# Reshaping a helical minibinder against a MarR family regulator

The surface this binder covers is mostly helical, with a short loop running through it. Nonpolar side chains, including a proline, a methionine and an isoleucine, lie among charged ones, many of them arginines. It belongs to a DNA-binding MarR family transcriptional regulator from Sphingomonadaceae, and the 63-residue binder meets it with two helices joined by a loop.

Target sequence: MYALNESLAFLLNRAGVAVASAFTQELKDCRLTLPMWRVLAALWGTGEQTLSGLSEVISVEVSTLSRQVSTLVERELVYRQQSGVNWRSVNISLTPAGRALVERILPSVTRHEAAALDGISPADVRRLKTLLNKIYTNLISLDQVHPLDTQDGDRNQITT

Starting binder: SRRERRRERRIRRAERRYDRAFDRAAAALDRDPDGEDSPEVDAALKEEFQAENQLNYARFRAD

The predicted pose of the binder on its target:
């Protein structure tokens, strides 16, 4: 029997919204949106990245990410600089101000994550993260195959 | 193909909506750096979150 409160989509959406919202005030205090935070946090964790490498880490399309990076450059939180002599190889890294900002926010993010994981063993946390990544990879593979539409009429009926 | 072009248009439309929502949220935060009890900031952040969800839906929707 199908039960909504046990469905994968329902559980993931509810947990994801709660987790994403957990430190919104701390981001607002630093004049950051969640997308901006993701870029800065990714760079803090990985170090310097190409735009495409960063796109892979964050799972955001390169064109969208490029616009977000430009905003962070204007805010003097990231550098965008050519790697070597090839103008097409552009590297993204944190400025000292960007690094300081991430390090200011991280204790709050860590506290909220710890609260969300309270009562869950470290082994189960690792398994959960592995399973979530596997689910995502499975769905990305399905999208790359482009499964058949259920109906053409849906596109012509203005469903949005 | 025709189906692929429709999918591309949906994605591009959702991307533009998200880009605008991102810009509005950034601007709202600049205008109100204290941020607390600011309905404008709260609305802009909500719109940004919703626009990102709509973009993700457009990318993963089977066409």
């Amino acid at each position: 029997m199908y039960a909504l409160n046990e469905s994968l989509a329902f559980l993931l959406n509810r947990a994801g919204v709660a987790v994403a919202s957990a430190f919104t005030q701390e981001l607002k205090d630093c004049r950051l949106t969640l997308p901006m935070w993701r870029v800065l946090a990714a760079l803090w964790g990985t170090g310097e990245q190409t735009l495409s490498g960063l796109s892979e880490v964050i799972s955001v399309e390169v064109s969208t990410l490029s616009r977000q990076v430009s905003t962070l450059v204007e805010r003097e939180l990231v550098y965008r600089q050519q790697s070597g002599v090839n103008w097409r190889s552009v590297n993204i890294s944190l400025t000292p101000a960007g690094r300081a900002l991430v390090e200011r926010i991280l204790p709050s993010v860590t506290r909220h994550e710890a609260a969300a994981l309270d009562g869950i063993s470290p082994a189960d946390v690792r398994r959960l993260k592995t399973l979530l990544n596997k689910i995502y990879t499975n769905l990305i593979s399905l999208d790359q195959v482009h499964p058949l539409d259920t109906q053409d009429g849906d596109r012509n009926q203005i469903t949005t | 193909s025709r189906r692929e072009r429709r999918r591309e248009r949906r994605i591009r439309r959702a991307e533009r909506r998200y880009d605008r929502a991102f810009d509005r949220a950034a601007a709202a935060l600049d205008r109100d750096p204290d941020g607390e009890d600011s309905p404008e900031v709260d609305a802009a952040l909500k719109e940004e979150f919703q626009a990102e969800n709509q973009l993700n839906y457009a990318r993963f929707r089977a066409d």

All structures and effects on binding described here are computed predictions, not laboratory measurements. A script chooses the substitutions, and each mutant is compared with the baseline, the best design up to that point.

## Glu8Arg and Asp32Ser

Neither the binder's Glu8, in helix 1, nor its Asp32, in the loop, has a steady contact with the target. Replacing them is expected to help, and this mutant becomes the baseline. Arg8 still has no steady partner, while Ser32 forms a backbone hydrogen bond with the target's Arg31. A small serine may let the loop settle there, though the shift in overall charge could also contribute.

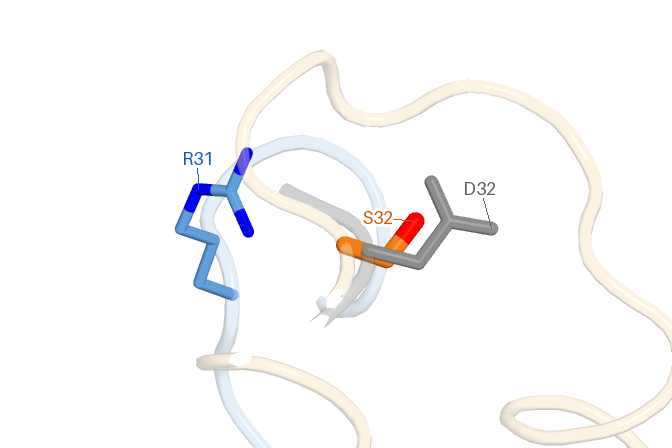
Asp32Ser beside the target's Arg31, with the old side chain in gray, the new one in orange and target residues in blue. Only one of the repeated predictions is pictured each time, with dashes for its possible hydrogen bonds; the discussion ignores those that don't recur across predictions.

## Arg7His and Glu48Ser

In this baseline, the binder's Arg7 in helix 1 makes no steady contact. Its Glu48, in helix 2, hydrogen-bonds to the target's Thr33 and rests against both Thr33 and Pro35. The pair is expected to hurt badly. His7 only grazes the target's Asp143, and Ser48 hardly reaches Pro35. Serine is probably too short to do the glutamate's job.

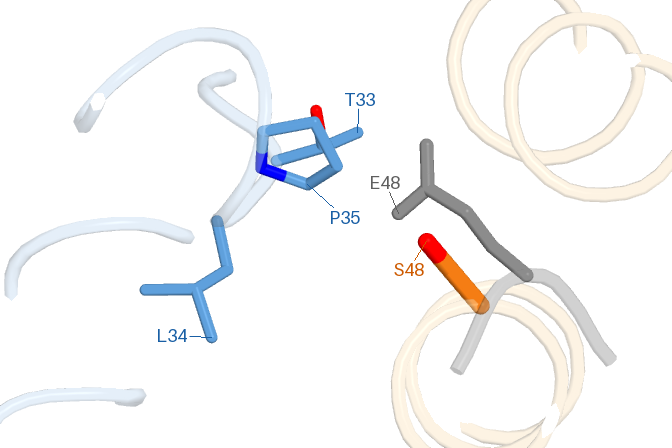
Glu48Ser with the target's Thr33, Leu34 and Pro35.

## Glu52Asp and Arg59Ala

Both substitutions fall in helix 2, where Glu52 forms a salt bridge with the target's Arg38 and Arg59 forms one with the target's Glu61. Together they are expected to hurt. Asp52 keeps its bridge, but Ala59 merely brushes the target's Asp143, and the binder shifts. Either the lost charge pair or the shorter acid's reach could be responsible.

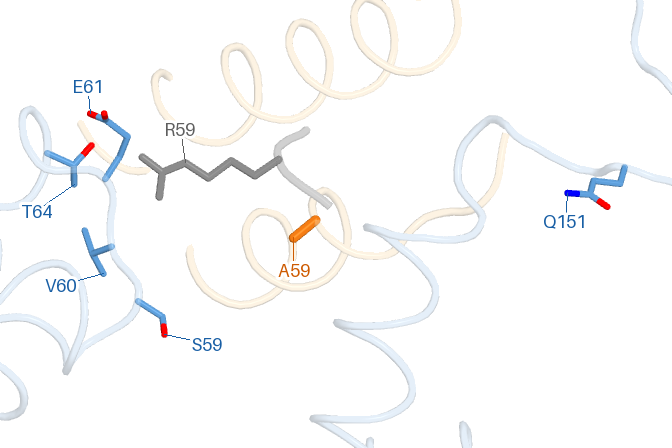
Arg59Ala near the target's Ser59, Val60, Glu61 and Thr64.

## Ser32Thr and Glu48Asp

These small changes affect Ser32, with its backbone bond to the target's Arg31, and Glu48, which lies against the target's Thr33 and Pro35. The mutant is expected to hurt binding. Thr32 scarcely meets Arg31, and Asp48 holds on to Pro35 but loses Thr33. Aspartate has the same charge with one less methylene, which suggests that length matters, although the loop substitution may share the cost.

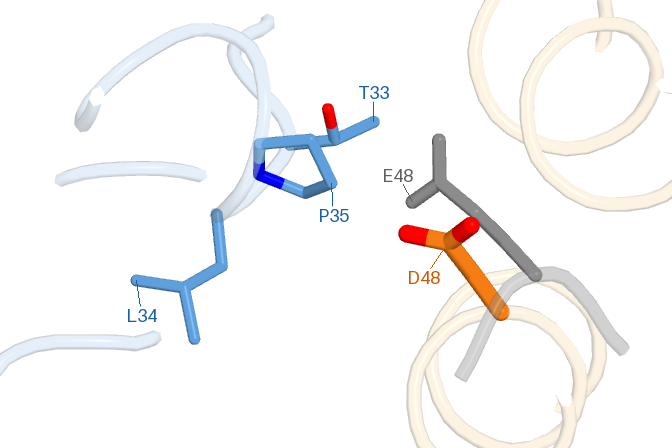
Glu48Asp beside the target's Thr33, Leu34 and Pro35.

## Phe22Tyr and Asp34Ser

Phe22, in helix 1, nestles among the target's Pro35, Met36, Gln68 and Thr71, while the binder's loop residue Asp34 only skims Arg31. Changing both is expected to hurt considerably. Tyr22 keeps the ring's neighbours and hydrogen-bonds to the backbone of Gln68, and Ser34 bonds to the backbone of the target's Asp29. However, Glu48 loses its hydrogen bond to Thr33. Accommodating the extra hydroxyl may disturb the fit nearby.

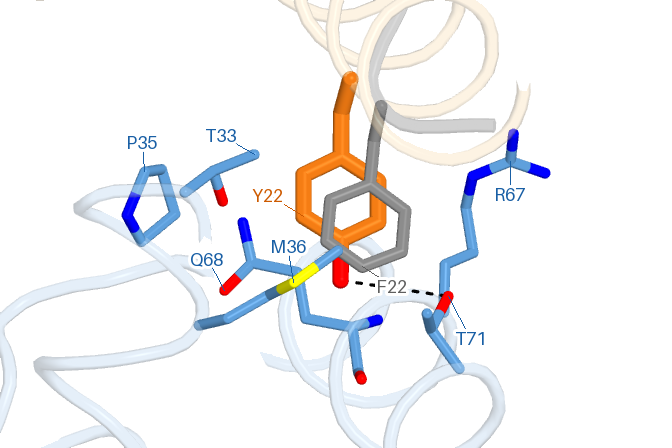
Phe22Tyr among the target's Pro35, Met36, Gln68 and Thr71.

## Asp42Val and Leu45Val

In helix 2, Asp42 pairs with the target's Lys28, and Leu45 leans on Lys28 and Thr33. Two valines here are expected to hurt severely. The model cannot place the binder reliably, so the new contacts are unknown. Valine offers lysine no countercharge, reaches less far than leucine and is a poorer helix former, any of which might matter.

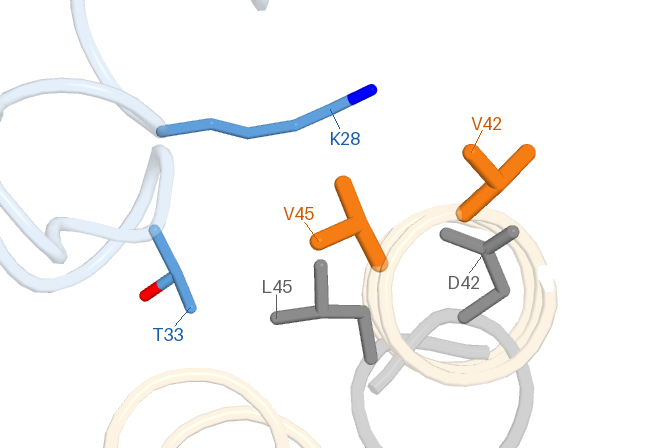
Leu45Val and Asp42Val with the target's Lys28 and Thr33.

## Glu52Gln and Phe60Gly

Glu52 supplies the salt bridge to the target's Arg38, and Phe60, late in helix 2, lies against the target's Ile140. This combination is expected to hurt greatly, leaving no trustworthy binding position. Glutamine keeps the size but drops the charge, while glycine removes the ring and tends to loosen a helix. The two effects cannot be separated.

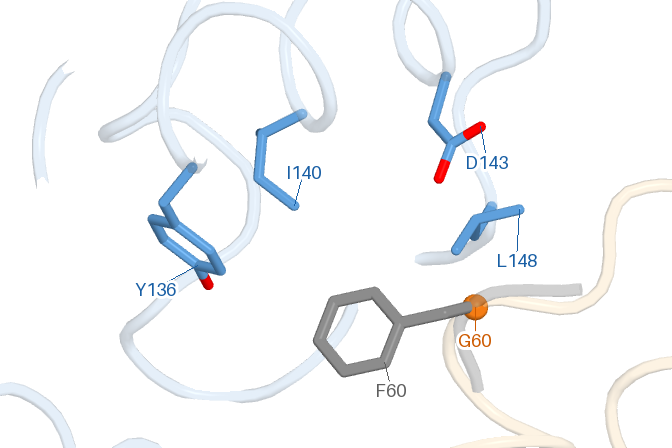
Phe60Gly, laid onto the earlier design's pose, near the target's Tyr136, Ile140 and Asp143.

## Ile11Gly and Glu52Ala

Ile11, in helix 1, has no steady target contact, whereas Glu52 pairs with the target's Arg38. The mutant is expected to hurt substantially, and its placement is again uncertain. Losing the acid opposite Arg38 is a plausible cause, but a glycine within helix 1 could also weaken the binder's own fold.

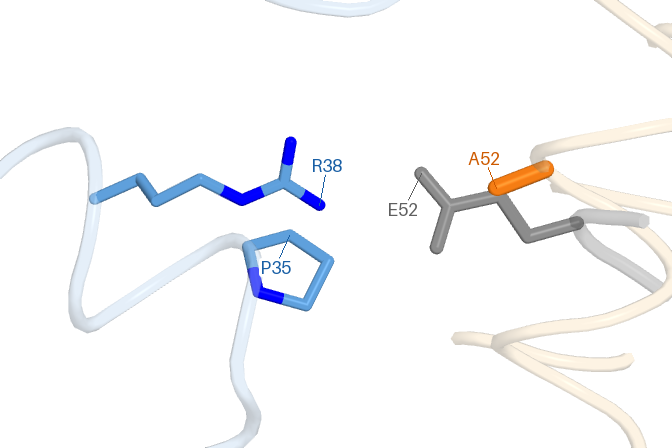
Glu52Ala beside the target's Pro35 and Arg38.

## Ala26Val and Leu29Tyr

Toward the end of helix 1, Ala26 has a backbone hydrogen bond with the target's Arg75. Leu29 has one with Arg31 and also rests on the target's Arg31 and Leu32. Enlarging both is expected to help, and both substitutions enter the baseline.

Val26 now sits against the target's Thr71 instead. Tyr29 keeps the leucine's contacts, extends to Lys28 and hydrogen-bonds to the backbone of Leu32. The binder shifts, and its Val41 leaves Lys28. The larger side chains probably fill this edge better, with the tyrosine ring lying along the hydrocarbon stems of lysine and arginine.

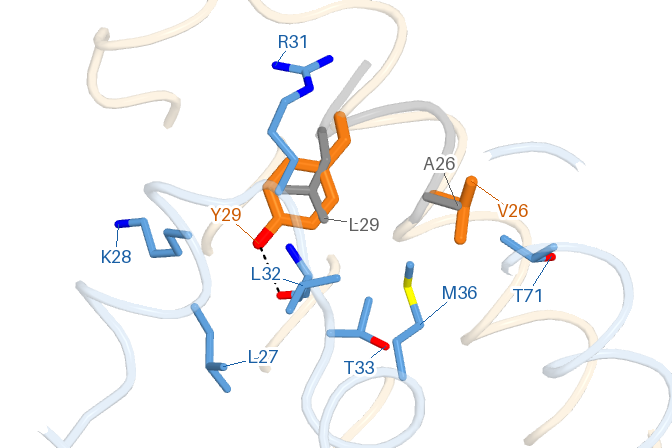
Leu29Tyr and Ala26Val with the target's Lys28, Arg31, Leu32 and Thr71.

## Phe22Tyr and Asp30Arg

Phe22 still sits among the target's Pro35, Met36, Gln68 and Thr71, and Asp30, also in helix 1, has only a glancing contact with Arg31. These substitutions are expected to hurt badly. Tyr22 hydrogen-bonds to Thr71, and Arg30 forms a salt bridge with the target's Glu74. As the binder shifts, Tyr29 trades Lys28 for Thr33, and Phe49 picks up the target's Leu34.

The added contacts do not explain the loss. Both Tyr22 mutants fare poorly, hinting that this site prefers a ring without a hydroxyl, though neither tests it alone.

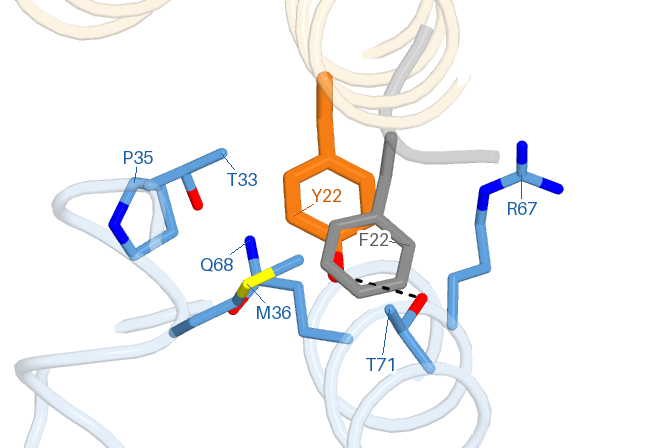
Phe22Tyr with the target's Thr33, Pro35, Met36, Arg67, Gln68 and Thr71.

## Glu48Asp and Glu52Ala

These glutamates lie a turn apart on helix 2, the first against the target's Thr33 and Pro35, the second paired with its Arg38. Trimming both is expected to hurt severely, and no dependable complex emerges. Since the earlier Asp48 mutant can still be placed, removing the charge at 52 seems the likelier cause.

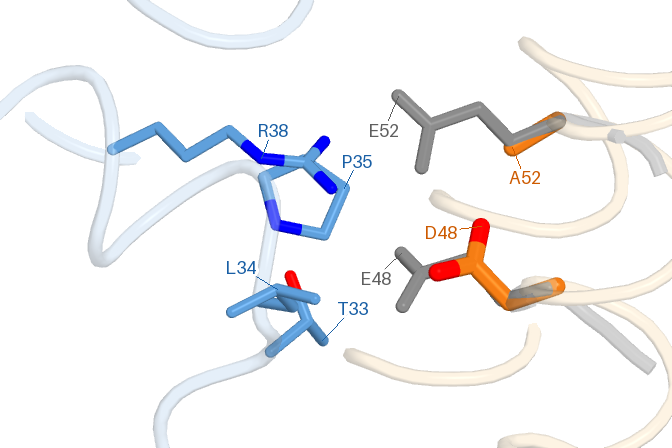
Glu48Asp and Glu52Ala, laid onto the earlier design's pose, by the target's Thr33, Pro35 and Arg38.

## Ser32Glu and Glu48Arg

Ser32 provides the backbone bond to the target's Arg31, and Glu48 the hydrogen bond to its Thr33. The mutant is expected to hurt a great deal, with the binder's position unresolved. Arginine brings bulk and positive charge to a surface that already carries Arg38, which may be unfavorable. Glu32 also restores an acid to the loop position that began as aspartate.

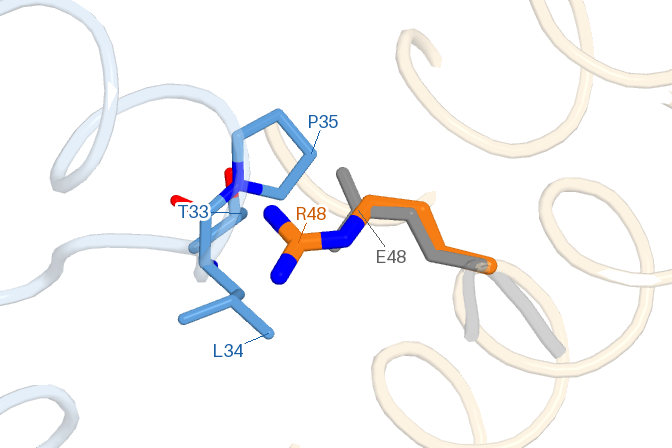
Glu48Arg, laid onto the earlier design's pose, beside the target's Thr33, Leu34 and Pro35.

## Asp42Glu and Glu48Ile

Asp42 is the partner of the target's Lys28, while Glu48 both covers Thr33 and Pro35 and bonds to Thr33. This pair is expected to hurt. Glu42 preserves the salt bridge, and Ile48 still lies against both residues but cannot make the hydrogen bond. Packing alone therefore seems insufficient at 48, although the longer acid at 42 may carry its own cost.

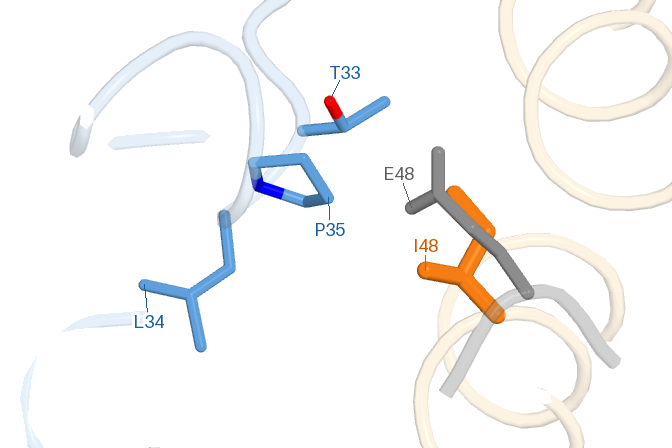
Glu48Ile against the target's Thr33, Leu34 and Pro35.

## Arg5Val, Tyr18Phe, Asp34Pro and Ala62Arg

Arg5 in helix 1 and Ala62 in the binder's tail have no steady contacts. Tyr18, in helix 1, rests on the target's Pro35 and Thr64 and hydrogen-bonds to Gln68. The loop's Asp34 by now lies against the target's Arg31 in a salt bridge. The four substitutions are expected to help, and all pass into the baseline.

Val5 has no steady partner, Phe18 keeps the packing without the hydrogen bond, and Pro34 only brushes Arg31. Arg62 forms a salt bridge with the target's Asp143 and bonds to the backbone of Leu139. That new anchor is an attractive explanation, but proline may also stiffen the loop, and no substitution can be credited alone.

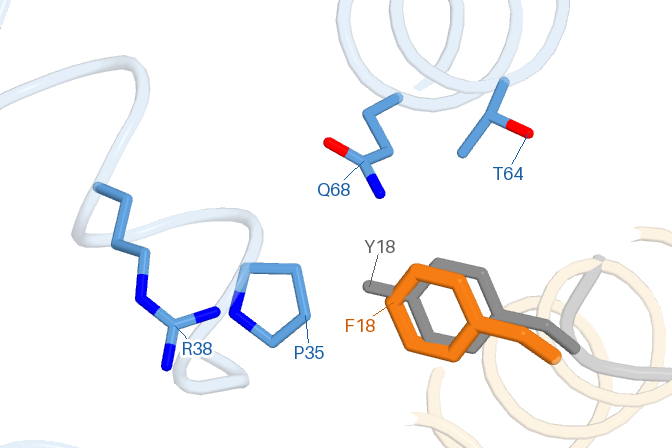
Tyr18Phe among the target's Pro35, Arg38, Thr64 and Gln68.

## Phe18Glu and Phe60Ala

Phe18 covers the target's Pro35 and Thr64, and Phe60 now lies across its Tyr136, Leu139 and Ile140. Removing both rings is expected to hurt heavily. Glu18 hardly meets Pro35, Ala60 just grazes Leu139, and Glu48 loses Thr33. New contacts, from the binder's Phe22 to Thr33, Asn53 to Val17 and Tyr57 to Ala9, apparently cannot make up for uncovering two nonpolar patches.

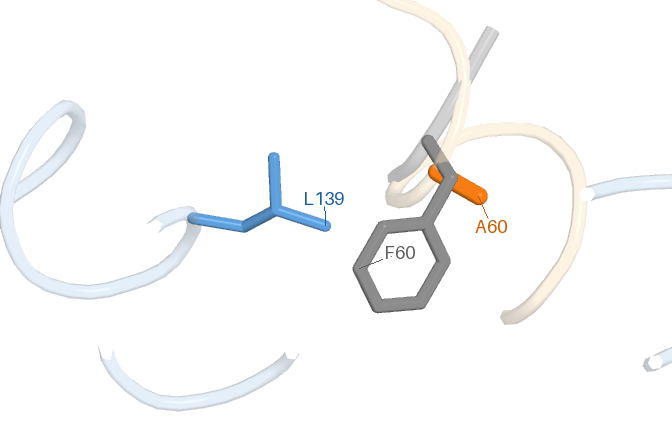
Phe60Ala near the target's Leu139, with the old binder laid onto the new pose.

## Arg7Tyr, Phe18Leu, Asp23Thr and Phe49Met

In helix 1, Arg7 now pairs with the target's Asp143, Phe18 rests on Pro35 and Thr64, and Asp23 pairs with Arg67. Phe49, in helix 2, sits against the target's Val17, Ala20 and Leu34. The mutant is expected to hurt greatly.

Tyr7 and Thr23 only skim the former salt-bridge partners, Leu18 has no steady contact, and Met49 lightly touches the target's Val17, Ser21 and Thr24. The binder's Asp19 also loses its hydrogen bond to Thr64. Leucine and methionine are hydrophobic but seem unable to replace a broad ring, though the lost charge pairs could matter as much.

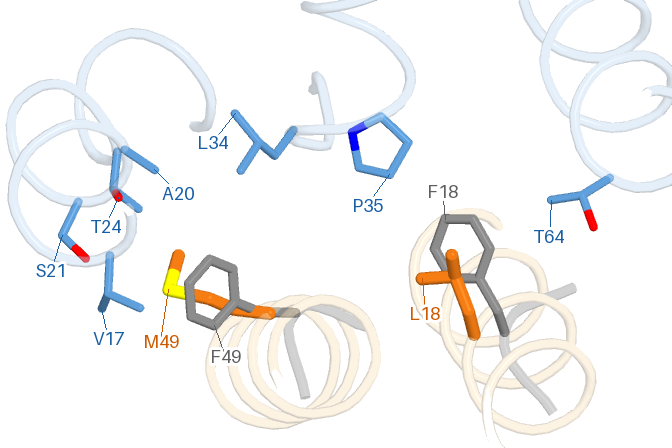
Phe49Met and Phe18Leu with the target's Val17, Ala20, Leu34, Pro35 and Thr64.

## The best design

The best design carries Arg5Val, Glu8Arg, Tyr18Phe, Ala26Val, Leu29Tyr, Asp32Ser, Asp34Pro and Ala62Arg. Together they are expected to help greatly relative to the start, and the interface is modelled with confidence.

Final binder: SRREVRRRRRIRRAERRFDRAFDRAVAAYDRSPPGEDSPEVDAALKEEFQAENQLNYARFRRD

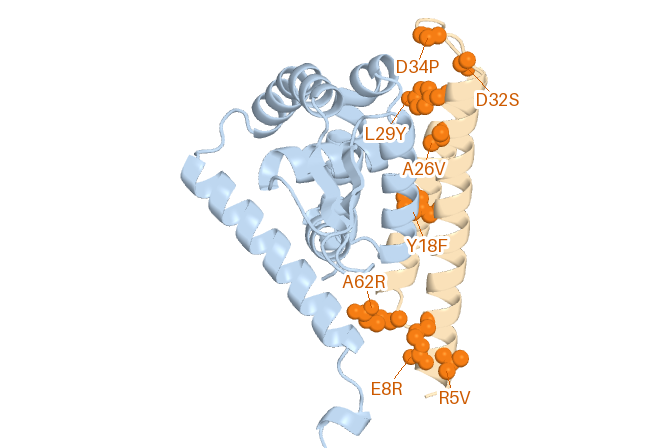
The whole final complex, with the target in pale blue, the binder in pale orange and side chains that differ from the start as orange spheres.

## What this target wants

The predictions favor aromatic rings on the target's nonpolar patches: binder Phe18 and Phe22 around Pro35, Phe49 against Val17, Ala20 and Leu34, and Phe60 across Tyr136, Leu139 and Ile140. At the edge, they favor Val26 on the target's Thr71, Tyr29 along Lys28, Arg31 and Leu32, and Leu45 against Lys28 and Thr33, with a small Ser32 in the binder's loop.

Around this packing, they favor complementary charges. The binder's Asp19 and Asp23 face Arg67, Asp42 faces Lys28, Glu52 faces Arg38, and Arg7 and Arg62 meet Asp143. Binder position 48 appears to need glutamate, which both packs against and hydrogen-bonds to the target's Thr33.

The predictions disfavor shortening or neutralizing Glu48 and Glu52, replacing the phenylalanines with nonaromatic residues, adding a hydroxyl at 22, and putting glycine or a pair of valines at the helical positions tried. Because every mutant combines substitutions, each preference is an inference, best supported where different mutants point the same way.